The starting design is an antibody Fv modelled against an ecdysteroid-regulated 16 kDa protein-like sequence from Montipora. It sits across several target strands and their neighbouring loops, using all three heavy-chain CDRs plus light-chain CDR1 and CDR3. The structures here are models, so every effect on binding is a prediction.

Target: MLVKQFALITSAFLAVNLYTAVGIHVHYRNCSSAKPFLADVAYVDVSCPKEPCILRKGTTVSCSIAFIPKKDISRGKLEIYGVLSHFAVPFLKMDACQGHNVHCPMKAGVQSLLKVKMEVKKVYPSLQVLVQLDLRNQLNELVFCVQFPARISQSAFQPQDYHLSDIQMEQ

Starting Fv, numbered sequentially along each chain: VH: EVQLVESGGGLVKPGGSLKLSCAASGFTISDYSMSWVRQTPEKRLELVAHIKDSVSYYYYPDTVKGRFTISRDNAKNTLYLQMSSLKSEDTAMYYCTRGPSFKNVFEYWGQGTTLTVSS VL: DIVMTQSHKFMSTSVGDRVSITCKASQDVRNYLAWYQQRPGQSPKLLIYSASSRFTGVPDRFTGSGSGTDFTFTISSVQAEDLAVYYCQQDDWEPYTFGGGTKLEIK

Predicted structure:
Amino acid sequence: MLVKQFALITSAFLAVNLYTAVGIHVHYRNCSSAKPFLADVAYVDVSCPKEPCILRKGTTVSCSIAFIPKKDISRGKLEIYGVLSHFAVPFLKMDACQGHNVHCPMKAGVQSLLKVKMEVKKVYPSLQVLVQLDLRNQLNELVFCVQFPARISQSAFQPQDYHLSDIQMEQ
Amino acid sequence: EVQLVESGGGLVKPGGSLKLSCAASGFTISDYSMSWVRQTPEKRLELVAHIKDSVSYYYYPDTVKGRFTISRDNAKNTLYLQMSSLKSEDTAMYYCTRGPSFKNVFEYWGQGTTLTVSS
Amino acid sequence: DIVMTQSHKFMSTSVGDRVSITCKASQDVRNYLAWYQQRPGQSPKLLIYSASSRFTGVPDRFTGSGSGTDFTFTISSVQAEDLAVYYCQQDDWEPYTFGGGTKLEIK
């Protein structure tokens, strides 16, 4: 009886933890760039159950990017955009070496796993977006730049909730 | 309308501690990058802490790292700066600021609260 | 840390004059450069962001230019109320650092 209760509690705990931590490899593309990127990206994981990723307002989304730098990286800057049609809406810019599971300097040829958790704010517009994440080194050179499609939604996905006119342009 | 009101400044001896508060109104602090910027008696401006709540991200320059802690109480819409191991060079006017998370400029400033660290 | 240098601590001018204040970054900050005005006894106020964009409510006489490491802030026709200290600030790399300030005096 005690062993069954312990196993039941342990199984429920593991299931809840596995469910909340489940991520998938998403189909992504590299951004257009005149210069070569300074890393090879191995995969991009997003905490969504399936593609296209639905990012519900009021929830937290996790993203992980595995990459292999081609050169040593002494400082990194993480930038996040939401790309709409032909323009990019800036979201976040911060030091990549603080709180993202990477330690600077990052060594050439050694795989790094960059992690970010982001709250989907209620003030964000409800629409389809191309999520862009880039990493720049201290010389502002692109280490990687990846894009994947997502939908920002209130709760259940509703195509008619899409409002491009609610997006504020930066530039 | 956006308002930021700092309080809690005063006179403290070296090695002492003090907690600053910033009451925010007209907006929700968790939607923005919030910062503490100080102005020294020589009129130099220095970022001392900022928080990007959407990613649970905190930044401190080396001059205050380990001694200062930025925090917030979202229910009270209030930003804090806990300061410890205070030094004479921490003497300054301390401003609470709000800015966007991508462009890290300081769009709105409070009136400031003065910290004096003196024997 | 990126050092922001304003080479002139003081500048003297007259109402109606054109004045330019320079700011140099110790390394590339792209266009992530802001300008602030601090009038006597007041808190700093954002005037220019992204090197050349005026913040809400800022008069047309205030302009900014430059990119990379070299930036200029210009007042096209100085007014009496422009007596202040002007600071540049880079917002590309943490810590987001300020210049030492340039005090504009109106004679």

Heavy-chain Val55 and Tyr57 rest on target Met94, while heavy-chain Phe102 lies across target Glu79, Tyr81 and Pro90 through Lys93. Light-chain Arg30 and Asp92 pair with target Glu79 and Lys77, respectively, and light-chain Trp93 nestles against the adjoining loops.

With heavy-chain S54A/N104D, predicted binding is improved. In CDR3, Asn104 only grazes target Lys93, whereas the negatively charged Asp104 forms a salt bridge with it. In CDR2, Ala54 keeps serine's backbone hydrogen bond to target Glu119 and adds packing on target Lys121. The charge pair is a plausible explanation, but either change could contribute. Both carry forward into the current lead.

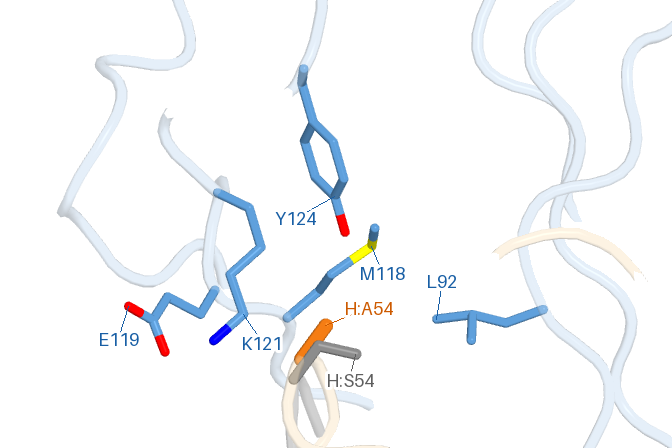
Heavy-chain S54A near target Glu119 and Lys121, with the old side chain gray, the new one orange and target residues blue. In every panel, a dashed line is a polar contact in that particular model; the text counts only contacts that most of the models share.

Light-chain E94L greatly reduces predicted binding. This CDR3 position keeps its backbone bond to target Arg75, and leucine now packs on target Asp95. A hydrophobic group may be a poor fit among these charges. Heavy-chain contacts with target Lys121 and Val123 also disappear, so the cause may not be purely local.

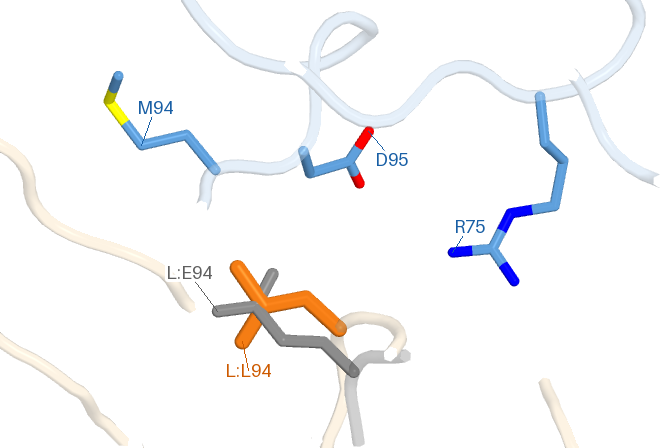
Light-chain E94L beside target Arg75, Met94 and Asp95.

The mutant combining heavy-chain Y57L with light-chain D92A has much reduced predicted binding. Tyr57, in CDR2, packs on target Met94, Gln98 and His100 and hydrogen-bonds to the target's Asp95 backbone; leucine holds none of this. Alanine at light-chain 92 gives up the salt bridge to target Lys77 and the hydrogen bond to target Asn140. Either loss could be costly.

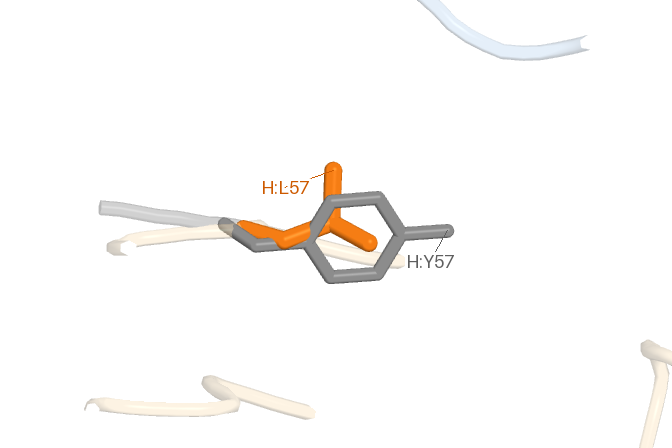
Heavy-chain Y57L, with the old binder laid onto the new pose and no target residue close enough to draw.

Predicted binding is improved by heavy-chain F102G. In the current lead, this CDR3 phenylalanine packs only on target Pro90. Glycine instead makes a backbone-to-backbone hydrogen bond with target Phe91, and heavy-chain Ser101 bonds to that backbone too. Removing the ring probably lets the loop approach the strand more closely. The change is kept.

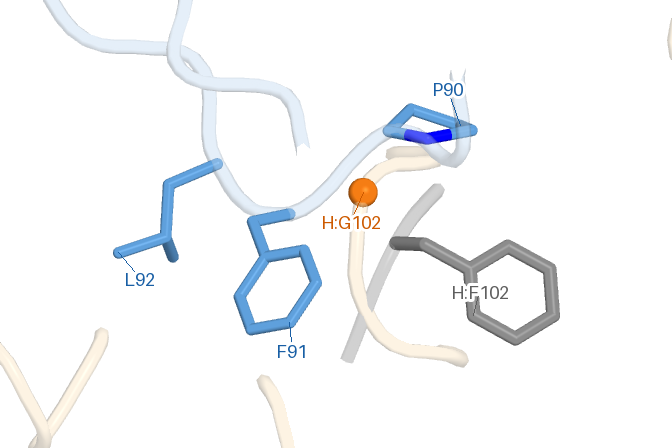
Heavy-chain F102G next to target Pro90, Phe91 and Leu92.

Adding heavy-chain D53Q/P100L improves predicted binding. Asp53, in CDR2, forms a salt bridge with target Lys121 but also sits near the like-charged target Glu119. Neutral glutamine trades both for a hydrogen bond to target Tyr124, possibly a net benefit. Neither residue at 100 makes steady contact, though replacing proline could reshape CDR3. The recent bonds to target Phe91 vanish, so the gain does not depend on them. Both changes join the current lead.

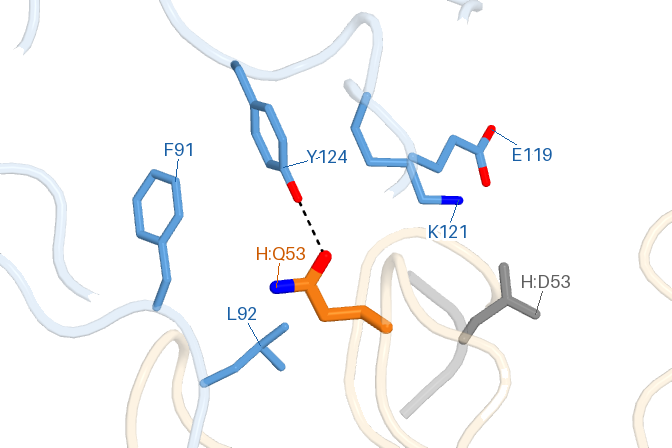
Heavy-chain D53Q among target Glu119, Lys121 and Tyr124.

For heavy-chain Y57M with light-chain Y96A, predicted binding is reduced. Methionine reaches only target His100, abandoning the rest of the surface the tyrosine ring covers. Light-chain Tyr96 merely brushes target Lys93, yet this mutant also loses the salt bridge from light-chain Asp91 to that lysine. Tyr96 may help position its neighbours, but the two effects cannot be separated.

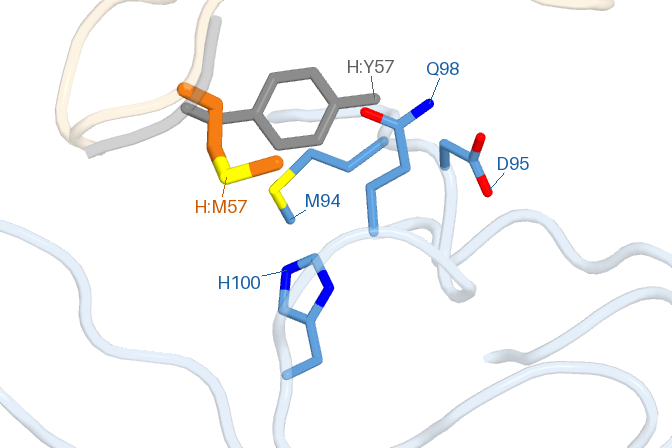
Heavy-chain Y57M by target Met94, Asp95, Gln98 and His100.

Light-chain R30Y leaves predicted binding sharply reduced. Arg30, in CDR1, forms a salt bridge with target Glu79 and packs on target Arg136 and Asn140. With tyrosine, no reliable pose emerges. The arginine's pairing and fit apparently outweigh its proximity to the positive target Lys77 and Arg136.

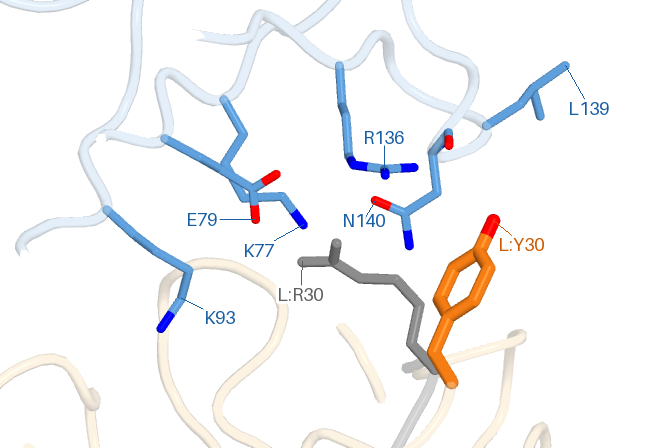
Light-chain R30Y laid onto the earlier pose, near target Lys77, Glu79, Arg136 and Asn140.

Heavy-chain D31G/G102H reduces predicted binding. Glycine at 31 removes CDR1 packing on target Val123. His102 packs on target Pro90 and hydrogen-bonds to its backbone, where glycine makes only glancing contact, but the bridge from light-chain Asp91 to target Lys93 is lost. As with phenylalanine, a ring at 102 may sit awkwardly, although D31G could also be responsible.

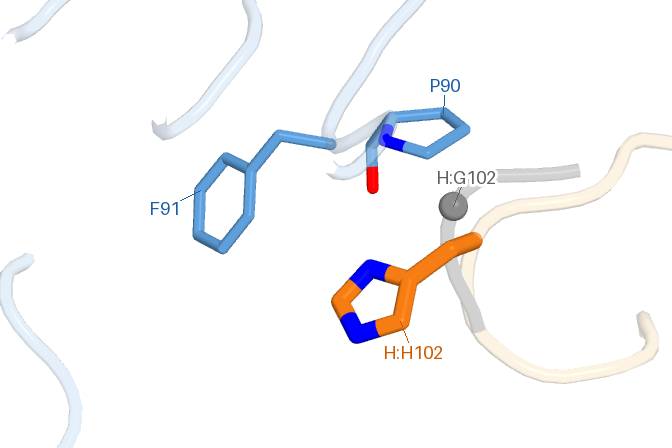
Heavy-chain G102H beside target Pro90 and Phe91.

Predicted binding is strongly reduced with heavy-chain K52E/A54S. Glu52 still packs on target Leu92 but cannot donate lysine's hydrogen bond to the target's Lys93 backbone. Ser54 preserves the backbone bond to target Glu119, while heavy-chain Gln53 loses target Tyr124. The charge reversal is the likelier culprit, though it is not tested alone.

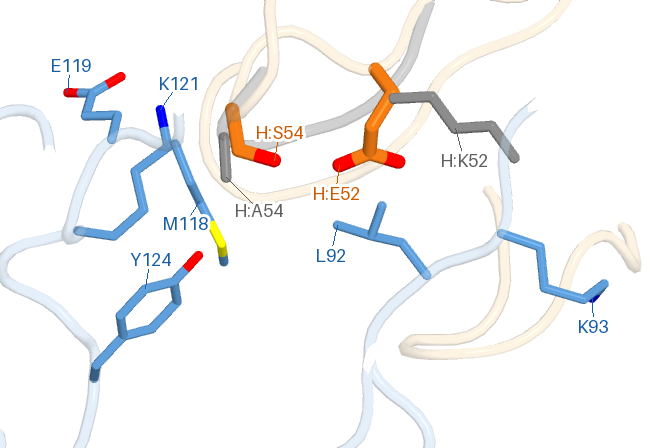
Heavy-chain K52E/A54S near target Leu92, Lys93, Glu119 and Tyr124.

Pairing heavy-chain Y57P with light-chain R30W gives heavily reduced predicted binding, and the model finds no dependable pose. Proline lacks the aromatic surface that covers target Met94 and His100, and it constrains the backbone. Tryptophan, like tyrosine earlier, has no charge to offer target Glu79. Either change might be enough.

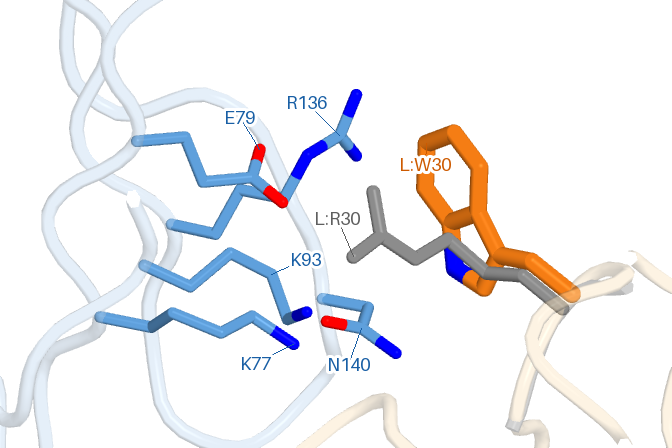
Light-chain R30W laid onto the earlier pose, near target Lys77, Glu79 and Arg136.

In the mutant with heavy-chain Y58R and light-chain Y32I, predicted binding is greatly reduced. Tyr32, in light-chain CDR1, hydrogen-bonds to target Tyr81 and packs on target Lys93; the shorter, nonpolar isoleucine does neither. Position 58 loses its backbone bond to target Gln98. The whole pose shifts, also breaking heavy-chain CDR2 contacts with target Leu92, Glu119 and Tyr124.

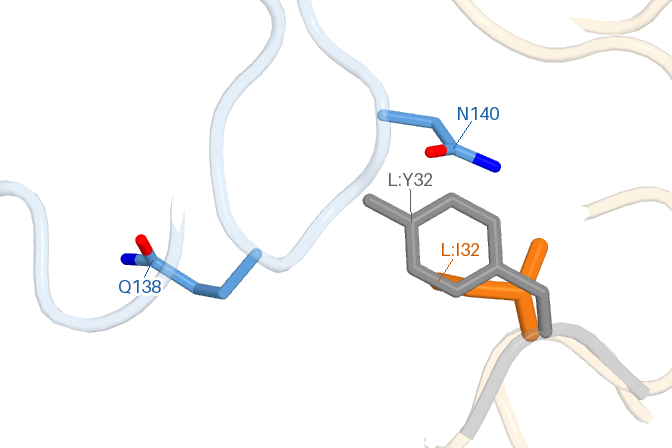
Light-chain Y32I near target Gln138 and Asn140, with the old binder laid onto the new pose.

Light-chain W93G causes a large reduction in predicted binding. The CDR3 tryptophan packs against target Arg75 through Lys77 on one loop and strand, and against target Asn137, Gln138 and Asn140, hydrogen-bonding to the last. With glycine the pose becomes uncertain, suggesting that the broad indole ring anchors this side of the interface.

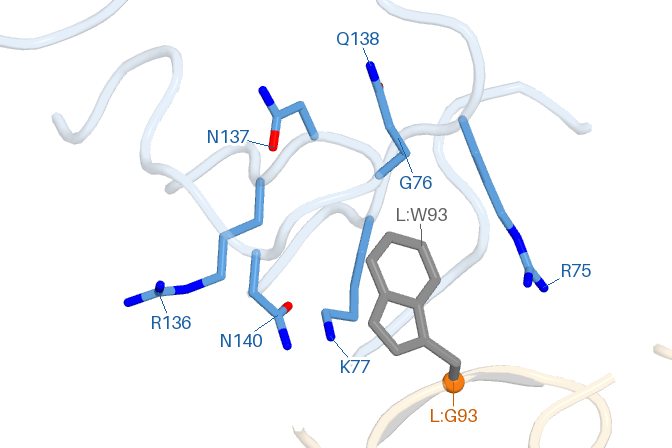
Light-chain W93G laid onto the earlier pose, among target Arg75, Lys77, Gln138 and Asn140.

With heavy-chain A54Y/K103S, predicted binding is reduced. Tyr54 keeps the backbone bond to target Glu119 and adds packing on target Lys121 and Tyr124. However, heavy-chain Ser30, Asp31 and Gln53 lose their contacts in that same loop, so the ring may crowd them out. Ser103 also gives up lysine's packing on target Pro90.

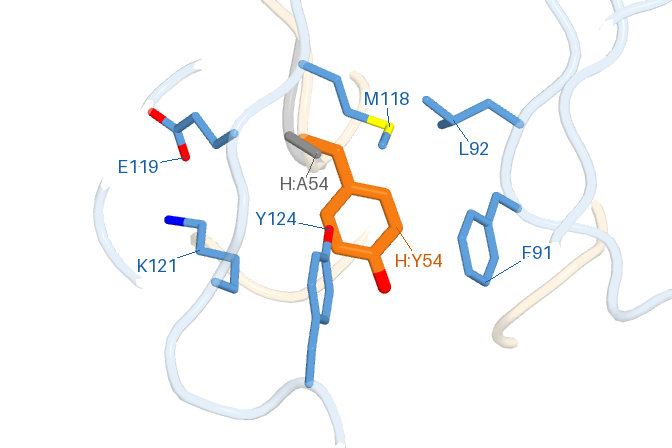
Heavy-chain A54Y beside target Glu119, Lys121 and Tyr124.

Heavy-chain Y57F/Y58R leaves predicted binding essentially unchanged. Phe57 covers the same surface as tyrosine without the hydrogen bond to target Asp95, suggesting that the ring matters more than its hydroxyl. Arg58 retains the backbone bond to target Gln98, which points toward light-chain Y32I as the main problem in the earlier pair. The current lead stays.

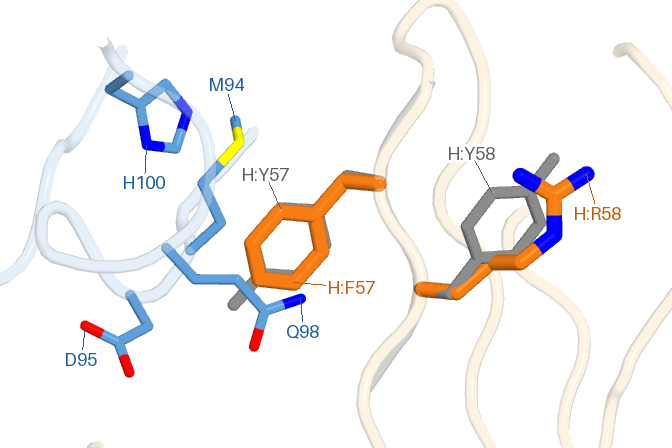
Heavy-chain Y57F/Y58R by target Met94, Asp95, Gln98 and His100.

The best design overall carries heavy-chain D53Q/S54A/P100L/F102G/N104D and the original light chain. Its predicted binding is much improved over the start, and its interface is modelled with confidence.

Final Fv: VH: EVQLVESGGGLVKPGGSLKLSCAASGFTISDYSMSWVRQTPEKRLELVAHIKQAVSYYYYPDTVKGRFTISRDNAKNTLYLQMSSLKSEDTAMYYCTRGLSGKDVFEYWGQGTTLTVSS VL: DIVMTQSHKFMSTSVGDRVSITCKASQDVRNYLAWYQQRPGQSPKLLIYSASSRFTGVPDRFTGSGSGTDFTFTISSVQAEDLAVYYCQQDDWEPYTFGGGTKLEIK

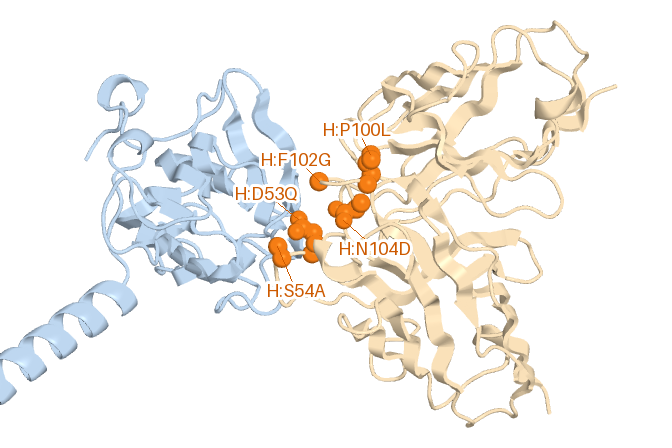
The final complex, with the target pale blue, the binder pale orange and the side chains that differ from the start as orange spheres.

Against this target, the predictions favor keeping light-chain Arg30 opposite target Glu79, Trp93 against the target loops around Gly76 and Asn140, and Glu94 near target Arg75. Each has the support of a single-change mutant, as does glycine over phenylalanine at heavy-chain 102.

The evidence from combined changes is less direct. It favors acidic partners for the target's lysines: heavy-chain Asp104 and light-chain Asp91 for Lys93, and light-chain Asp92 for Lys77. It also favors light-chain Tyr32 beside target Tyr81 and an aromatic ring at heavy-chain 57 over target Met94 and His100. Elsewhere in heavy-chain CDR2, the preferred pattern is lysine at 52, a neutral polar residue at 53 and a small one at 54, while 58 can accept arginine.

On these predictions, avoid swapping the light chain's interface charges for uncharged groups, stripping the contacting rings at light-chain 32 and 93 or heavy-chain 57, putting an acid at heavy-chain 52, or adding bulk at heavy-chain 54 and 102.